Target, a flavin reductase like domain-containing protein from Veillonellaceae: MSFKEIPVEECGLNPFTKLTDYCIVTAGNKEKCNPMLVTWGGFGVMWRKPVASIYIRQSRFTKTILDAQDYFTLSFPPVSYKPKESYMGSHSGRDGDKFEGSGLHPYAIGDEAVGLEEADLILVCRKIYTHEMKEEFYTDKETYERWNSGRQAGNNHSIYMGEIVKVLKKC

Starting design, a 74-residue minibinder: MSEELKQFLRYIELAIESEGEERKKYYKKALDILDKHEKDFDDFDSENLLILFKKDLSIEVLKNVREFFYKNLN

The binder lays helix 3 across the target's L37, V38, T39 and W40 and against a helical stretch from K82 to S90, which binder helix 4 also touches. Binder helix 2 meets the target's R146, W147, R151 and Q152. In the loop between helices 2 and 3, binder D45 forms salt bridges with target R57 and R60.

All structures and changes in binding described here are predictions, not measurements. Each mutant is made from, and compared with, the best design so far, called the parent.

## Mutant 1: E60->Y

Of the parent and the E60->Y mutant, the better predicted binder is the parent. Binder E60, in helix 4, rests against target P83. The mutant cannot be placed reliably on the target, so no contacts are available to explain the loss.

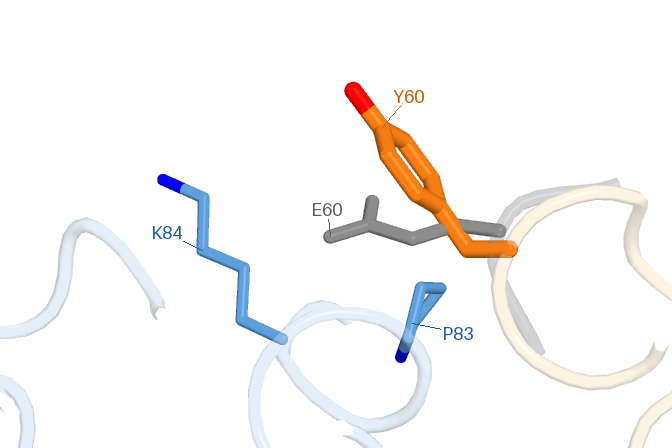
E60->Y near target P83 and K84, with the old side chain in gray, the new one in orange and target residues in blue. These views use one predicted model apiece and draw its polar contacts as dashes; the discussion ignores those that don't recur across predictions.

## Mutant 2: L52->I

With L52->I, predicted binding is enhanced, and the mutant becomes the parent. The leucine, in helix 3, contacts target L37, K82, E85 and S86. Isoleucine keeps these neighbors and adds target Y22, suggesting that branching nearer the backbone fits this pocket better.

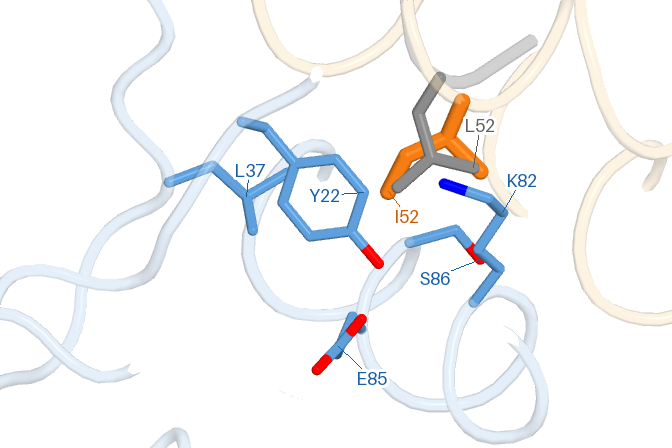
L52->I among target Y22, L37, K82, E85 and S86.

## Mutant 3: N48->P

The model says N48->P leaves the interface about as strong, and the parent stays. Binder N48, early in helix 3, hydrogen-bonds to target T39 and to the backbone of L37 and T39. Proline gives up those bonds but lies against target L37, V38 and T39, so nonpolar contact may compensate.

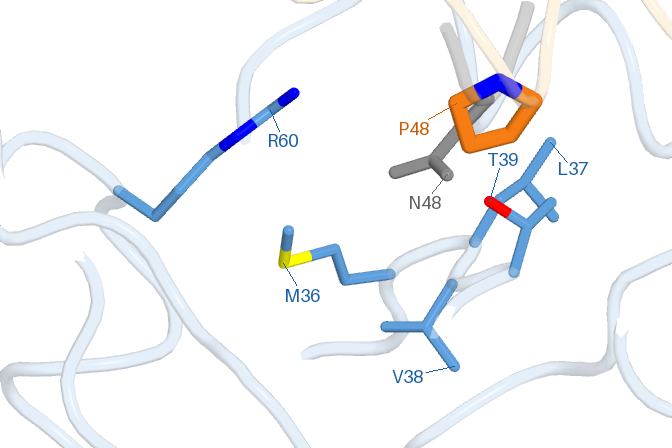
N48->P beside target L37, V38 and T39.

## Mutant 4: K39->R/I52->T/S58->D

The K39->R/I52->T/S58->D mutant is predicted to be a far looser binder than the parent. In the parent, K39 touches target R146, I52 fills the pocket by target Y22 and L37, and loop residue S58 grazes target P83. The mutant's placement is uncertain. A small, polar threonine in the pocket is a plausible cause, but it is not tested alone.

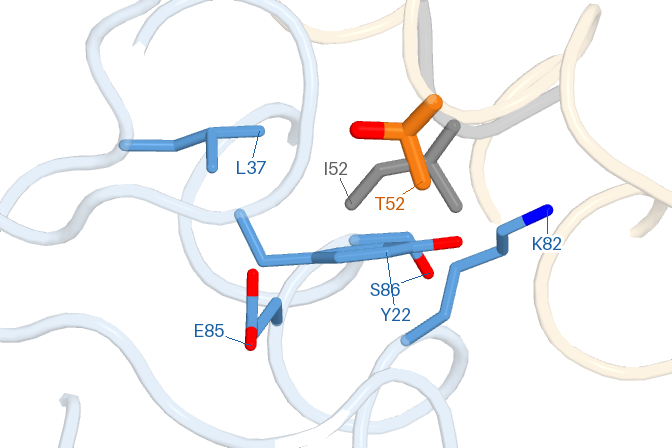
I52->T among target Y22, L37, K82, E85 and S86.

## Mutant 5: K55->I/E60->K/N72->K

Predicted affinity for K55->I/E60->K/N72->K drops sharply, and no dependable complex emerges. The substitutions remove binder K55's salt bridge to target D21, reverse a charge beside target P83 and put a lysine near target R151. Any of these could contribute.

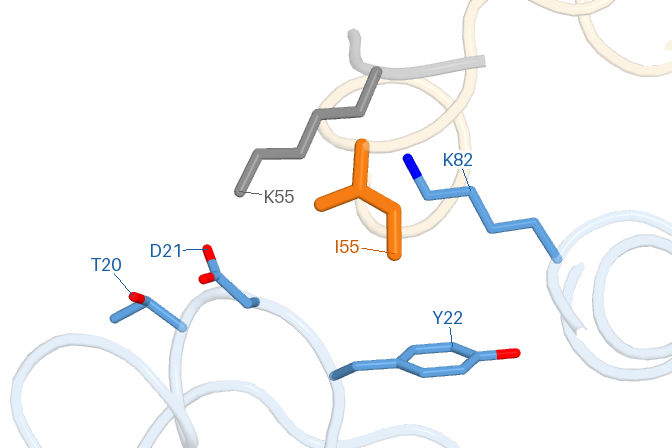
K55->I near target D21, Y22 and K82.

## Mutant 6: K39->R

Between the parent and the K39->R mutant, neither is predicted to bind better, so the parent stays. Either side chain reaches from helix 2 to target R146, and arginine still sets one positive charge beside another. This tolerance points to the other substitutions, or their combination, as the trouble in mutant 4.

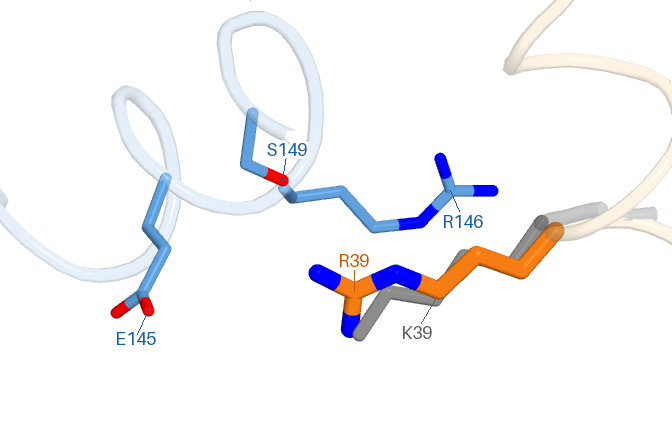
K39->R near target E145, R146 and S149.

## Mutant 7: D43->L/N48->P

With D43->L/N48->P, computed binding is enhanced, and both substitutions pass into the parent. In helix 2, position 43 loses a hydrogen bond to the backbone of target R151, but leucine gains contact with target W147 and keeps the backbone hydrogen bond to Q152. Proline again covers target L37 to T39. Since N48->P alone is neutral, the gain probably comes from leucine meeting the tryptophan ring, perhaps with help from proline.

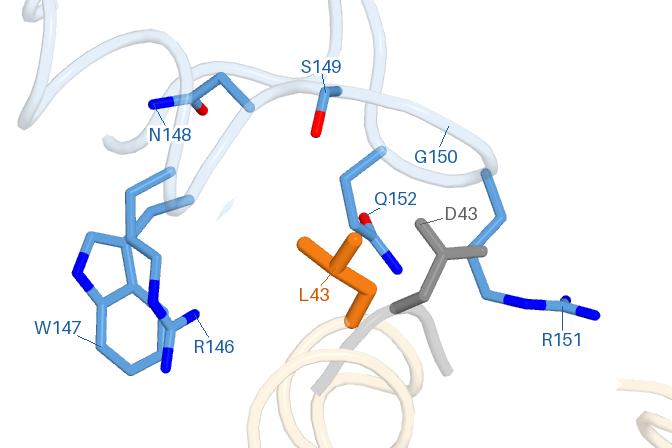
D43->L beside target W147, R151 and Q152.

## Mutant 8: D56->F

The model says D56->F greatly weakens the interface. Binder D56, in a loop, only skims target K82 and P83, whereas phenylalanine settles against both and against V79. Elsewhere, binder K39 and D42 lose packing against target R146. The new local contacts do not explain the decline, though the distant losses may contribute.

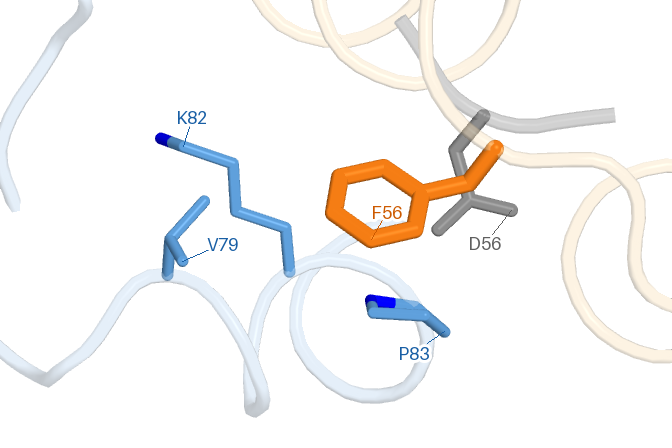
D56->F beside target V79, K82 and P83.

## Mutant 9: D45->H/E47->L/S58->N

The D45->H/E47->L/S58->N mutant is expected to bind more loosely than the parent. Histidine forfeits binder D45's salt bridges to target R57 and R60. In helix 3, leucine replaces E47's hydrogen bond to target W40 with nonpolar contact, while binder N58 leans on target P83. The lost charge pairs are the likeliest cost, although the effects are not separated.

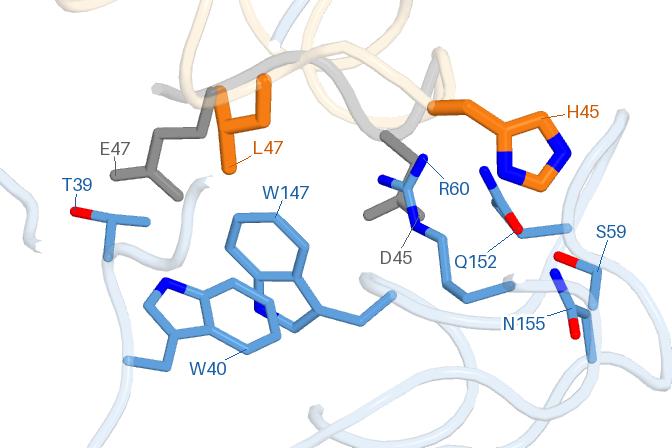
D45->H/E47->L near target T39, W40, R60 and W147.

## Mutant 10: L43->F/D45->E

Predicted affinity for L43->F/D45->E falls steeply. Phenylalanine lacks leucine's contact with target W147, and glutamate, despite its charge, bridges to neither target R57 nor R60. Binder D42 also loses its salt bridge to target R146, which pairs with binder E38 instead. Either larger side chain may be a poor fit: conserving chemical class does not conserve geometry.

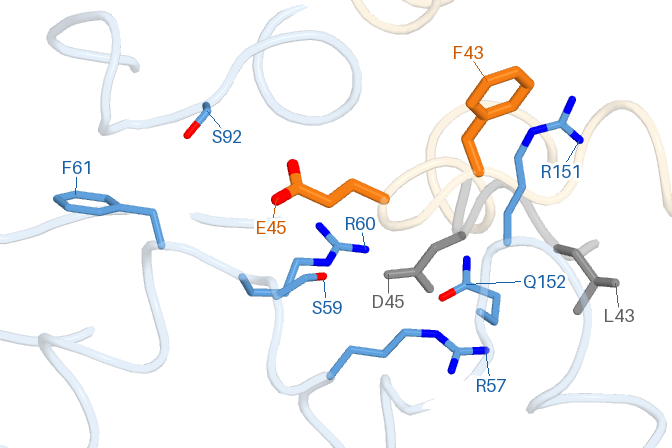
L43->F/D45->E near target R57, R60, R151 and Q152.

## Mutant 11: I51->V/E60->H/N72->E

Of the parent and I51->V/E60->H/N72->E, the parent is the better binder in the model. Valine, in helix 3, keeps target T39 as a neighbor and adds D21, and binder E72 gains a salt bridge to target R151. Histidine, however, makes only glancing contact with target P83. Replacing binder E60 may outweigh the gains, which would agree with mutant 1.

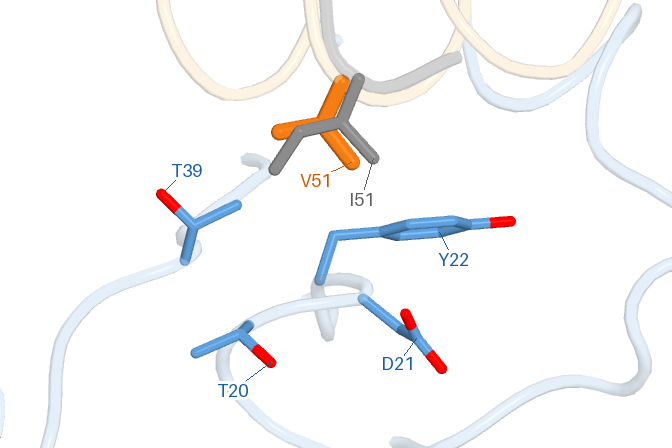
I51->V near target D21, Y22 and T39.

## Mutant 12: K39->R

With K39->R, now on the parent carrying L43 and P48, predicted binding is roughly preserved. Lysine and arginine both lie against target R146 with the same charge mismatch, and the substitution is not carried forward.

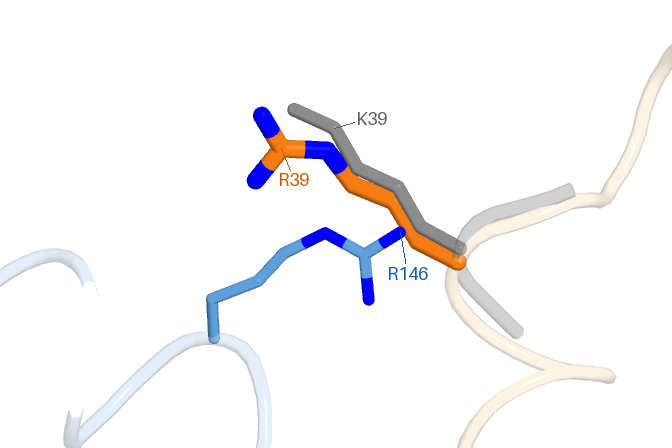
K39->R beside target R146.

## Mutant 13: P48->D

According to the model, P48->D weakens the interface. Aspartate keeps proline's neighbors and adds hydrogen bonds to target T39 and a salt bridge to target R60. However, binder D45 loses packing against target R57, and binder E47 loses its hydrogen bond to target W40. Since uncharged asparagine and proline both serve here, the cost may lie in burying a charge near other acidic residues.

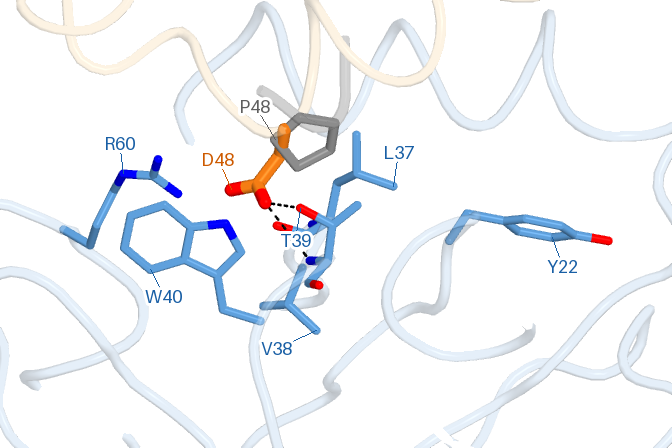
P48->D among target L37, V38, T39 and R60.

## Mutant 14: K39->R/K55->E/N72->Q

The K39->R/K55->E/N72->Q mutant is predicted to bind about as tightly as the parent, which is retained. Position 55, in helix 3, trades a salt bridge with target D21 for one with target K82, while staying near the now like-charged D21. Either charge can apparently find a partner here. Binder R39 still meets target R146, and Q72 only brushes target R151.

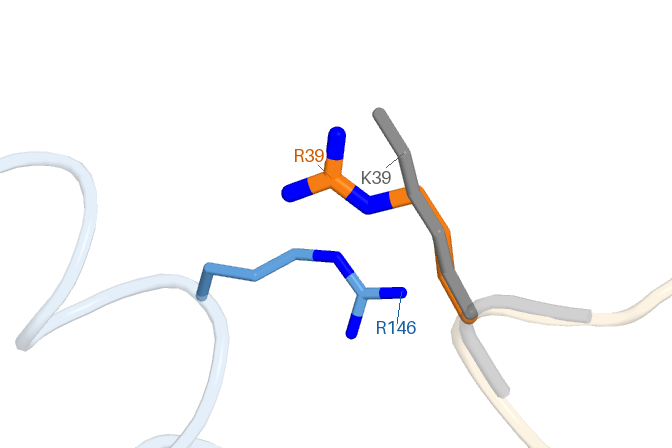
K39->R next to target R146.

## Mutant 15: D56->F/E60->I

Predicted affinity for D56->F/E60->I goes down by a wide margin. Both binder positions neighbor target P83 in the parent, but the mutant has no trustworthy bound structure to interpret. The result echoes the earlier losses at each position.

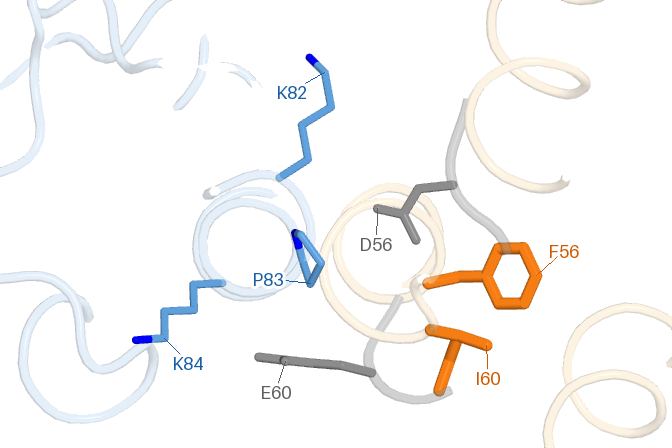
D56->F/E60->I laid onto the parent's pose, near target K82, P83 and K84.

## Mutant 16: E47->I/K55->E/D56->F

Of the parent and E47->I/K55->E/D56->F, the better predicted binder is the mutant, and all three substitutions are kept. Isoleucine exchanges E47's hydrogen bond to target W40 for packing against target T39, W40 and W147. Binder E55 pairs with target K82, F56 covers target V79, K82 and P83, and binder P48 and I51 gain contact with target Y22.

D56->F is strongly unfavorable alone, so context matters. Isoleucine may suit the tryptophans, and E55 may hold target K82 beside the new ring, but no mutant isolates either effect.

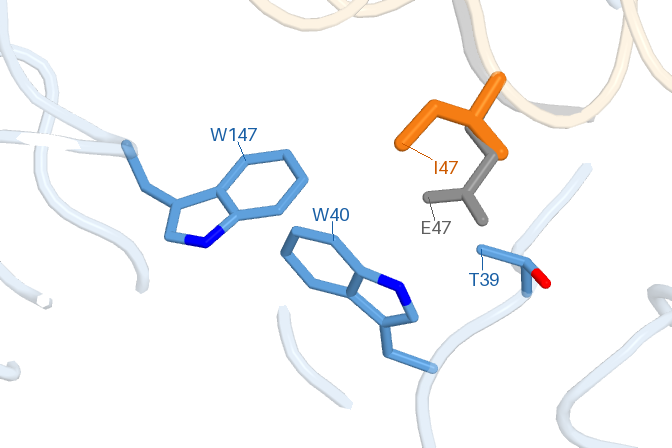
E47->I among target T39, W40 and W147.

## What the target favors

The best design is mutant 16, which carries D43->L/E47->I/N48->P/L52->I/K55->E/D56->F. It is predicted to bind far better than the starting design, and its interface is modelled with confidence.

Final sequence: MSEELKQFLRYIELAIESEGEERKKYYKKALDILDKHEKDFDLFDSIPLLIIFKEFLSIEVLKNVREFFYKNLN

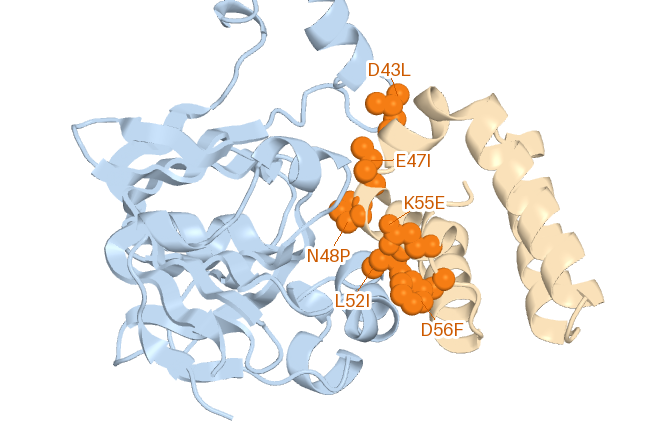
The final complex, with the target in pale blue, the binder in pale orange and side chains that differ from the start as orange spheres.

The predictions favor a nonpolar center on the binder: isoleucine at 52 between target Y22 and the K82 to S86 stretch, and aliphatic side chains at 43 and 47 against the target's tryptophans, although those two improve the design only in combinations. Position 48 accepts proline or asparagine against target L37 to T39. Around this center, the favored designs keep acidic residues: D45 for target R57 and R60, D42 for target R146, and E60 beside target P83. Phenylalanine at 56 is favored only alongside I47 and E55, while lysine and arginine are interchangeable at 39.

The predictions disfavor aspartate at binder position 48 and every tested mutant that replaces D45 or E60. They also caution against judging a substitution by its new contacts alone, since a local gain can come with losses elsewhere in the interface.